# Shaping an antibody interface against a UspA domain

The target is a UspA domain-containing protein, a member of the universal stress protein family. The site spans exposed beta-strand residues and the helices beside them, offering backbone groups, hydrophobic side chains and an acidic patch.

Target sequence: MHKILVAVDGSEHSERAVRYLIGLIQDGGLLGGSVEVHLVNVQPLLPTRIAQDMAGDELDRYYDEKSAEDLQKAIALLQQEGIAFTIHMLQGDAASKIIAASQSLGCDSIILGSHGNGFLAGIFLGSVAAKVVQLSNIPITLVK

The binder is an antibody Fv, which starts as: VH: QVQLQESGPGLVKPSQTLSLTCSFSGFSATSNLFEVGWIRQPSGKGLEWLAYIRADDSTSYNPSLKSRLTISKDTSKNQVSLKITSVTAADTAVYFCARIRNGTLSYWGQGTLVTVSS VL: DIQMTQSTSSLSASVGDRVTITCRASQRLYGELAWYQQKPGKAVKLLIYYADLLKSGVPSRFSGSGSGTDYTLTISSLQQEDFATYFCQQHDSLPYTFGQGTKLEIK

In silico complex, binder last:
Amino acid sequence: MHKILVAVDGSEHSERAVRYLIGLIQDGGLLGGSVEVHLVNVQPLLPTRIAQDMAGDELDRYYDEKSAEDLQKAIALLQQEGIAFTIHMLQGDAASKIIAASQSLGCDSIILGSHGNGFLAGIFLGSVAAKVVQLSNIPITLVK
Amino acid sequence: QVQLQESGPGLVKPSQTLSLTCSFSGFSATSNLFEVGWIRQPSGKGLEWLAYIRADDSTSYNPSLKSRLTISKDTSKNQVSLKITSVTAADTAVYFCARIRNGTLSYWGQGTLVTVSS
Amino acid sequence: DIQMTQSTSSLSASVGDRVTITCRASQRLYGELAWYQQKPGKAVKLLIYYADLLKSGVPSRFSGSGSGTDYTLTISSLQQEDFATYFCQQHDSLPYTFGQGTKLEIK
């Protein structure tokens, strides 16, 4: 059983990361067995002043809506191909939460886009991807 | 506001089918994140997970009860239903529905008591 | 199936006390452990998930910790409204399973 974490933020690079994973699974022998797919989405925390003025239900709905927006294409792609997956909707610093999730889930590798939302032309690697590469103790695949 | 409410028959005779309905509001049955499930608690006992259903109608059932359980949803009514066939006294419990996120039960209904008795 | 055990069925405590409730899994979890609060006549509330993440709207006096097979819920300064039954749940693999509960009572 290969446990693969795919980080998704709704960007074109994260969408290509999902398509890359689908290709690996569909090629049968490339992953050497069954695959357990974990989709991780991390929303930045709202500023404390704003969050403390919101009811718990209101805050929960806000994060749900943001995560659903980011995950929409990834879910559709995996469902269309009949690939099982588990969704993890987290809040906080993206790189830190991706690393923590990979450890808590016992993942064998991480797949993510080389850049995310807010991509700036001329930057070699997005800030989240760079931190994940720096902090991870397991294999990482960056998808351009 | 996220809310869920169970409704059920209260009393069911042995060998009959138990039907439960979960009505919910404050979240969308059409969301790709939709996931709702059923849990029960016999009197003075622990909680037992029963089933869940997702947006694409994919389902999971507790293996110990799988042959007797059917979960379904009606997105136009914002309802999820559970049927349990061939009930016995062992099926007497409080039944809860809940919204699922991250494999956890993020919001629960108040619960509805079902008694199986002749 | 992963069995969840809460060795203490009830605890007595006073308002202001620090309270710790424990939960043990029959096999290693990778942090997929949740805590719930149940009161008579009220909907069950999710407090903690992934062992230490506080659900939105839950007071900061609640915290969770643990790894492997051993997990704890801590209430740093007990309030009147915290007297309830607390359940752990593993959310690692199906079927999801629960501890039998720990009832927290007024001393």

Every structure and effect on binding described here is a computational prediction, not a measurement. Residues are numbered sequentially along each chain rather than by an antibody convention. Each candidate is made from, and compared with, the incumbent, the best design so far.

## 1. Light-chain E32M

Light-chain Glu32, in CDR-L1, only grazes target Ser104 and Leu105. Is the binder improved by E32M?

It appears so: predicted binding is stronger, and this candidate becomes the incumbent. Met32 rests against target Leu105. An uncharged, flexible side chain probably suits that hydrophobic neighbour better than a carboxylate does.

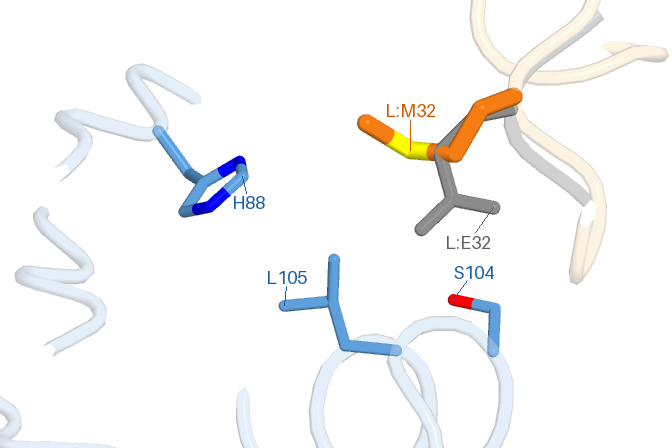
Light-chain E32M, with the old side chain in gray, the new one in orange, and target His88, Ser104 and Leu105 in blue. Throughout, dashed lines are the polar contacts of just the one model drawn; the description keeps to bonds found in a majority of the models.

## 2. Light-chain Y50V

Light-chain Tyr50, in CDR-L2, hydrogen-bonds to target His88 and lies against Leu90. How would you characterise the effect of Y50V?

Strongly unfavourable: predicted binding suffers badly, and the incumbent stays. No reliable bound structure emerges, so there are no new contacts to inspect. Valine has no hydroxyl and is presumably too short to replace the ring.

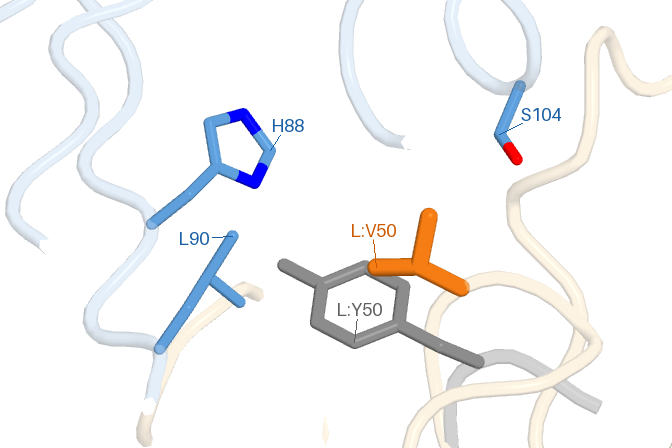
Light-chain Y50V beside target His88, Leu90 and Ser104.

## 3. Heavy-chain N102V

Heavy-chain Asn102, in CDR-H3, hydrogen-bonds to the backbone of target Met89, on a strand. What does N102V do to affinity?

It lowers predicted affinity sharply, so Asn102 is kept. The complex cannot be modelled with confidence. Valine's side chain cannot form hydrogen bonds, which suggests that the loop loses a polar anchor on the strand.

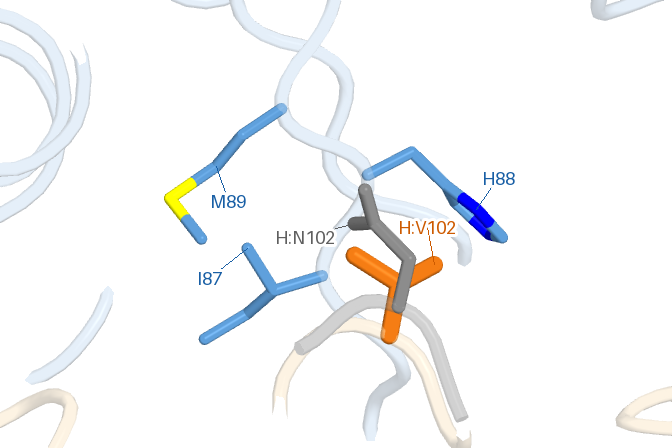
Heavy-chain N102V alongside target Ile87, His88 and Met89.

## 4. Light-chain K55L

In the incumbent, light-chain Lys55 of CDR-L2 forms a salt bridge with target Asp60, on a helix. What consequence does K55L have for binding?

Modelled binding becomes much weaker, and the substitution is dropped. The antibody's placement is uncertain. Leucine removes a positive charge facing the acidic patch, a contact on which this incumbent may depend.

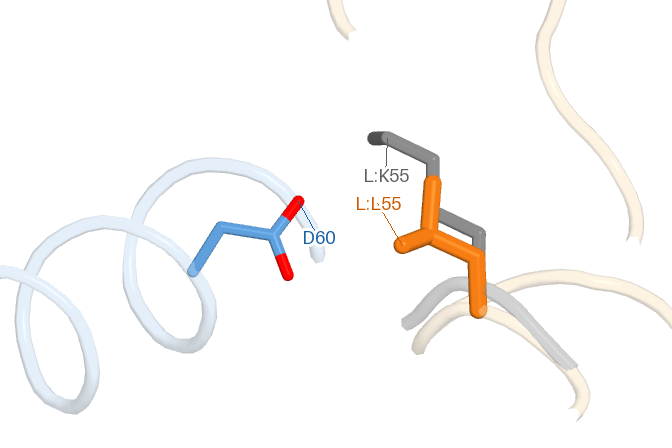
Light-chain K55L near target Asp60.

## 5. Light-chain K55N

K55N exchanges the same light-chain lysine, the partner of target Asp60, for a short polar amide. Is this a gain or a loss?

Seemingly a large loss in predicted binding, so Lys55 remains. Again there is no dependable bound arrangement. Asparagine can hydrogen-bond, but it may be too short to maintain contact with the aspartate.

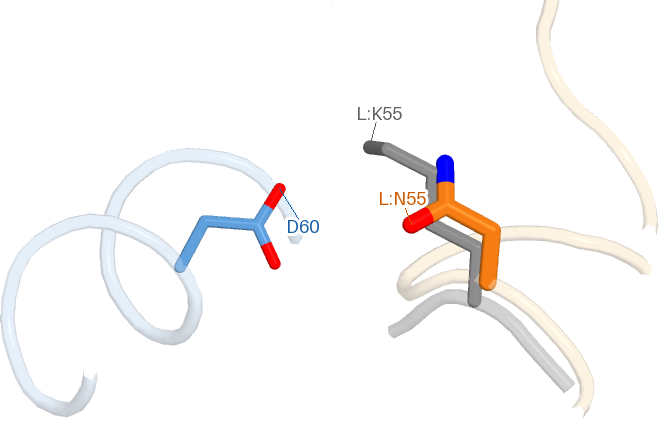
Light-chain K55N with target Asp60.

## 6. Light-chain M32Y

Light-chain Met32 leans on target Leu105, and M32Y puts an aromatic ring in its place. Would you rate this as positive, negative or null for affinity?

Strongly negative, according to the prediction, and Met32 is retained. The model cannot place this candidate reliably. Perhaps the broad, rigid ring does not fit where a slender side chain can bend.

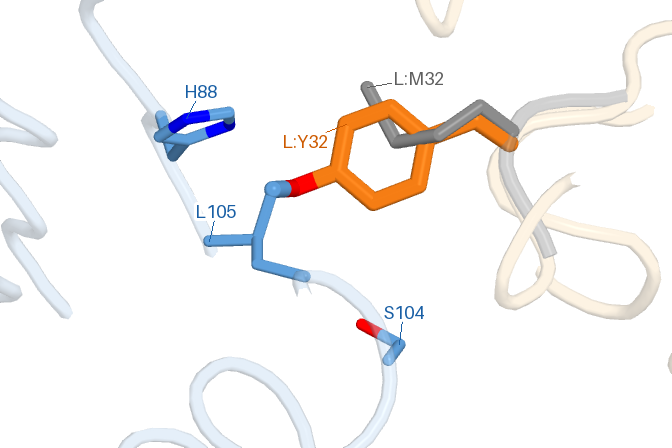
Light-chain M32Y among target His88, Ser104 and Leu105.

## 7. Light-chain Y50F

Light-chain Tyr50 contacts target Leu90 and hydrogen-bonds to His88. Is the binder improved by Y50F, which removes only the hydroxyl?

It appears not; computed binding worsens greatly, and the incumbent stands. No trustworthy complex results. Since the ring is preserved, the hydroxyl seems important, probably through its bond to target His88.

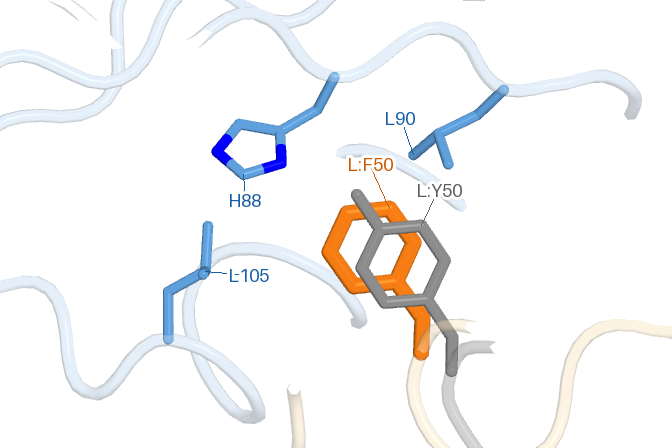
Light-chain Y50F with target His88, Leu90 and Leu105.

## 8. Light-chain K55Y

K55Y replaces light-chain Lys55, still paired with target Asp60, with a large side chain bearing a hydroxyl. How would you characterise its effect?

Very unfavourable: predicted binding falls steeply, and lysine stays. The bound orientation is unresolved. In this incumbent, size and hydrogen-bonding capacity apparently do not make up for the salt bridge.

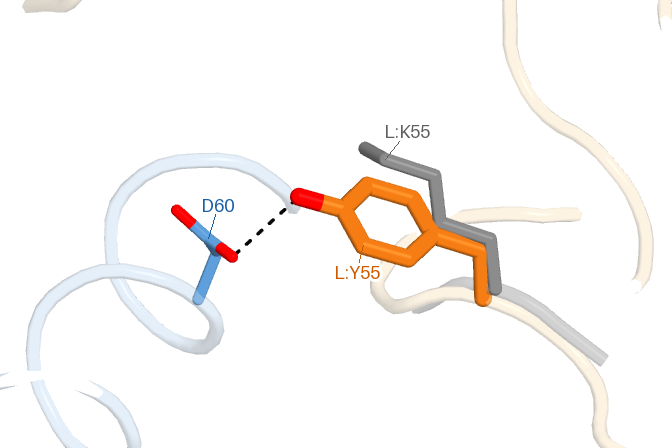
Light-chain K55Y next to target Asp60.

## 9. Heavy-chain L33W

Heavy-chain Leu33, in CDR-H1, nestles against target Ala68 on a helix and Met89 on a strand. What does L33W do to affinity?

It is predicted to lower it greatly, so Leu33 is kept. No convincing complex is available to examine. Tryptophan is also hydrophobic, but is plausibly too bulky for the space between helix and strand.

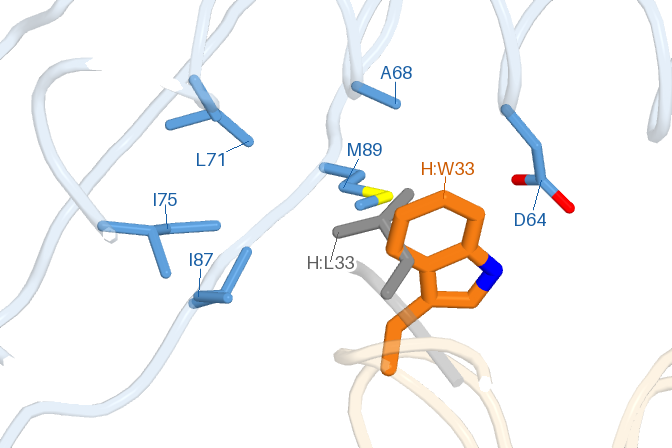
Heavy-chain L33W amid target Asp64, Ala68, Leu71, Ile75, Ile87 and Met89.

## 10. Heavy-chain G103Q

Heavy-chain Gly103, in CDR-H3, makes no consistent contact with the target. What consequence does G103Q have for binding?

Predicted binding becomes much stronger, and the new incumbent carries light-chain E32M + heavy-chain G103Q. Gln103 lies against target Thr86 and hydrogen-bonds to the backbone of Ile87. With heavy-chain Asn102 already bonded to the same strand, this added attachment probably helps hold the loop in register.

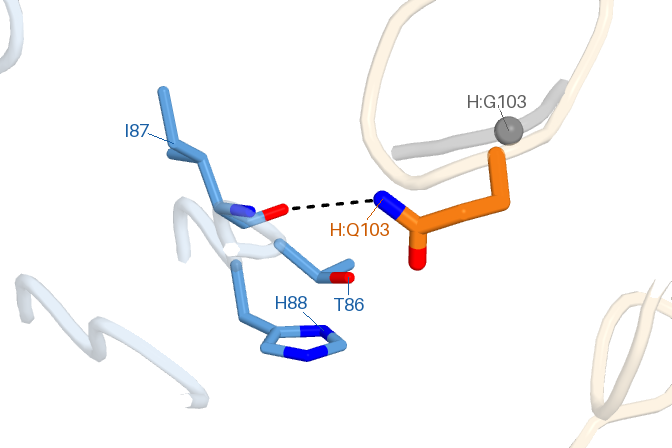
Heavy-chain G103Q alongside target Thr86, Ile87 and His88.

## 11. Light-chain Y50F

In the new incumbent, light-chain Tyr50 still bonds to target His88 and touches Leu90. Is Y50F a gain or a loss in this setting?

Seemingly a loss: modelled binding weakens, and tyrosine stays. Phe50 sits against target Ala101 and Ser104 instead, suggesting that the hydroxyl helps position the ring. The penalty is smaller than before, perhaps because heavy-chain Gln103 now steadies the complex.

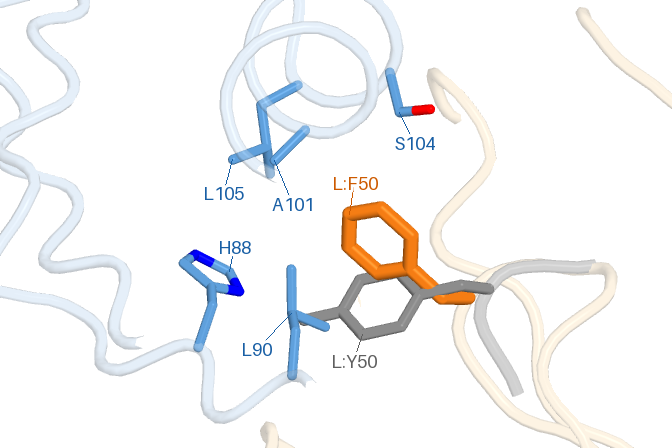
Light-chain Y50F with target His88, Leu90, Ala101, Ser104 and Leu105.

## 12. Light-chain Y50L

Y50L puts an aliphatic side chain where light-chain Tyr50 meets target His88 and Leu90. Is this positive, negative or null for affinity?

Negative, the prediction says, and the incumbent is unchanged. Leu50 only brushes target Leu90, and the bond to His88 is gone. A new hydrogen bond from the heavy-chain Val2 backbone to target Asp57 evidently does not compensate. Hydrophobicity alone seems insufficient here.

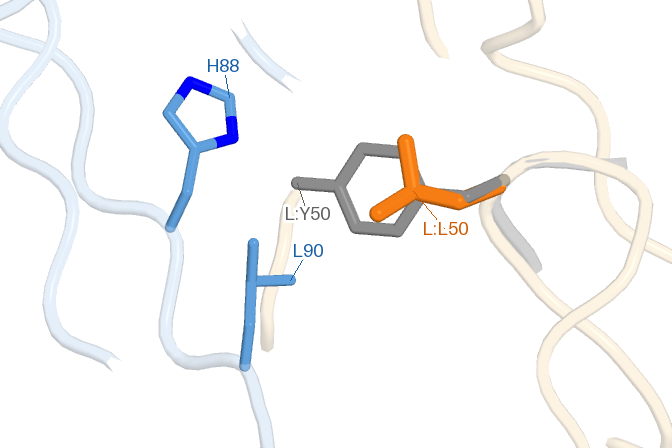
Light-chain Y50L beside target His88 and Leu90.

## 13. Light-chain M32Q

Light-chain Met32 contacts target Leu105. Is the binder improved by M32Q, which offers a polar side chain of similar length?

It appears not; predicted binding is about the same, so methionine stays. Gln32 merely skims target His88, Ser104 and Leu105, while light-chain Tyr30 gains contact with Leu105. Since glutamine resembles an uncharged glutamate, the earlier benefit of E32M may owe more to removing charge than to methionine's packing.

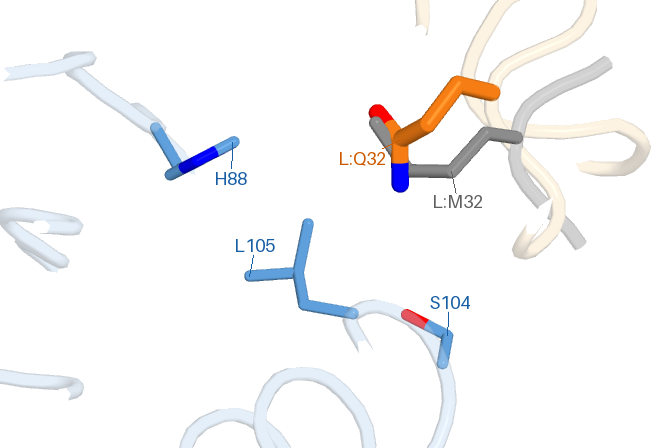
Light-chain M32Q among target His88, Ser104 and Leu105.

## 14. Light-chain K55F

In the present incumbent, light-chain Lys55 makes only glancing contact with target Asp60. How would you characterise the effect of K55F?

Neutral: computed binding is essentially unaltered, and Lys55 is retained. Phe55 rests on target Asp60, and heavy-chain Leu33 gains contact with target Ile87. With no salt bridge left to lose, lysine may now be dispensable. However, both the replacement and the incumbent differ from those tried earlier at this position, so either could explain the tolerance.

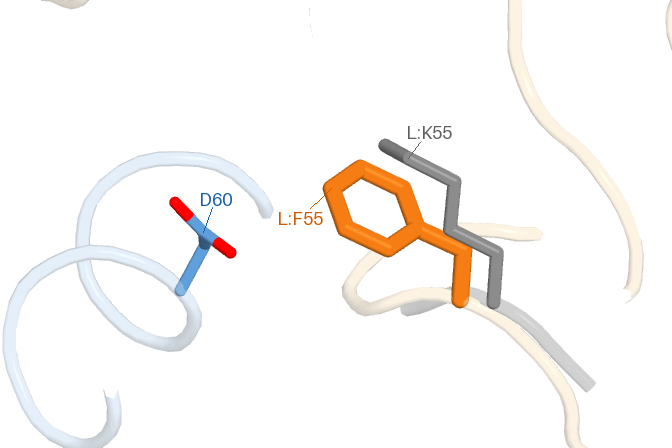
Light-chain K55F near target Asp60.

## 15. Heavy-chain L33N

Heavy-chain Leu33 still sits against target Ala68 and Met89. What does L33N, similar in size but polar, do to affinity?

It lowers predicted affinity, and leucine remains. Asn33 keeps the contact with target Met89 and hydrogen-bonds to Asp64, but loses Ala68. The new bond probably fails to repay the lost hydrophobic contact and the cost of stripping water from an amide.

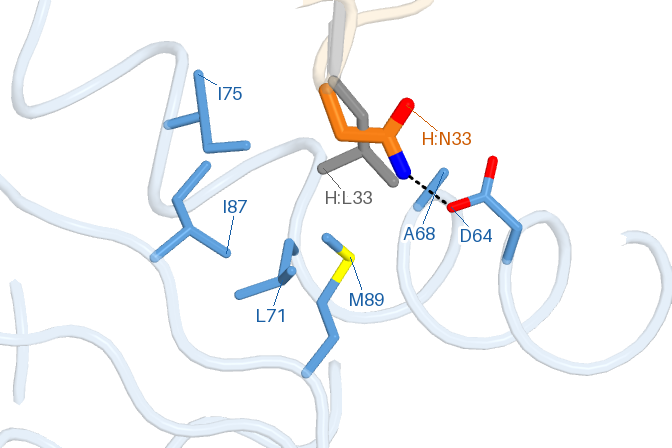
Heavy-chain L33N amid target Asp64, Ala68, Leu71, Ile75, Ile87 and Met89.

## 16. Light-chain Y30R

Light-chain Tyr30, in CDR-L1, lies against target Ser104. What consequence does Y30R have for binding?

Predicted binding becomes stronger, and this candidate becomes the incumbent. Arg30 forms a salt bridge with target Glu36, touches Leu105 and hydrogen-bonds to that leucine's backbone, while its own backbone bonds to target Ser104. Elsewhere, heavy-chain Asn32 gains a hydrogen bond to the backbone of target Gln72. Together these contacts seem to outweigh any repulsion between the arginine and nearby target Lys3.

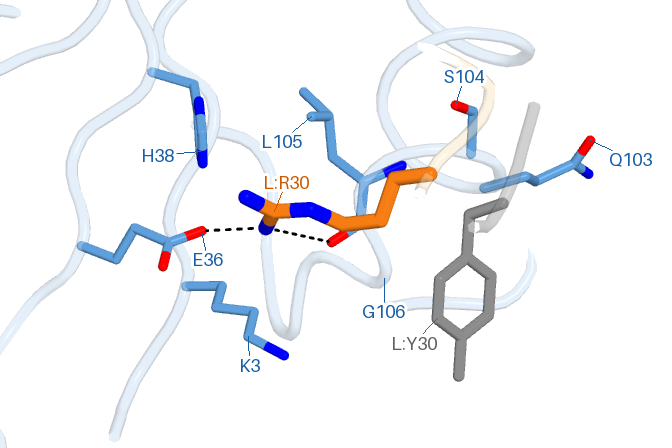
Light-chain Y30R with target Lys3, Glu36, His38, Ser104 and Leu105.

## What this target wants from a binder

The best design of the series combines heavy-chain G103Q with light-chain Y30R + E32M. Its interface is confidently modelled, and it is predicted to bind far better than the starting antibody.

Its sequence is: VH: QVQLQESGPGLVKPSQTLSLTCSFSGFSATSNLFEVGWIRQPSGKGLEWLAYIRADDSTSYNPSLKSRLTISKDTSKNQVSLKITSVTAADTAVYFCARIRNQTLSYWGQGTLVTVSS VL: DIQMTQSTSSLSASVGDRVTITCRASQRLRGMLAWYQQKPGKAVKLLIYYADLLKSGVPSRFSGSGSGTDYTLTISSLQQEDFATYFCQQHDSLPYTFGQGTKLEIK

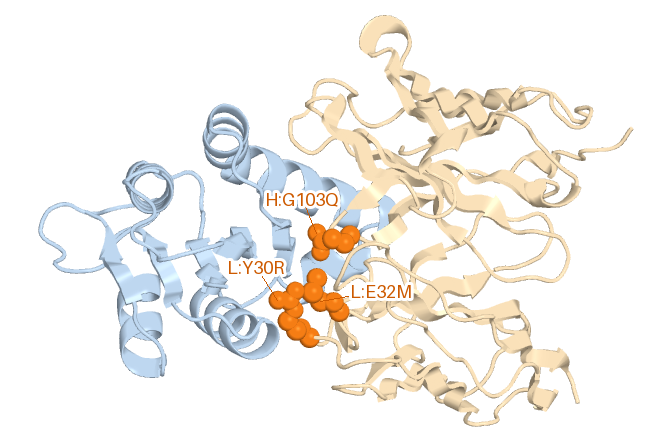
The whole final complex, with the target in pale blue, the binder in pale orange and the side chains that differ from the start as orange spheres.

The predictions favour polar side chains that hydrogen-bond to the target's exposed strand. Amides at heavy-chain 102 and 103 engage the backbone of target Met89 and Ile87, while light-chain Tyr50 bonds to target His88 and covers Leu90. Valine at heavy-chain 102 is disfavoured, as are valine, leucine and even phenylalanine at light-chain 50.

Beside the strand, the predictions favour moderate size. Heavy-chain 33 suits leucine, which in the final model touches target Ala68, Ile75 and Met89, over bulky tryptophan or polar asparagine. Light-chain 32, now against target His88, suits flexible, uncharged methionine or glutamine over glutamate or tyrosine.

Near the target's acidic residues, the models generally favour positive charge. Light-chain Arg30 reaches target Glu36. Heavy-chain Arg99 pairs with target Asp60 and Asp64, and heavy-chain Arg101 with Asp64, although no candidate tests either of these two arginines. Light-chain Lys55 is best kept wherever it forms a salt bridge with target Asp60, so check its contacts in the current design before replacing it.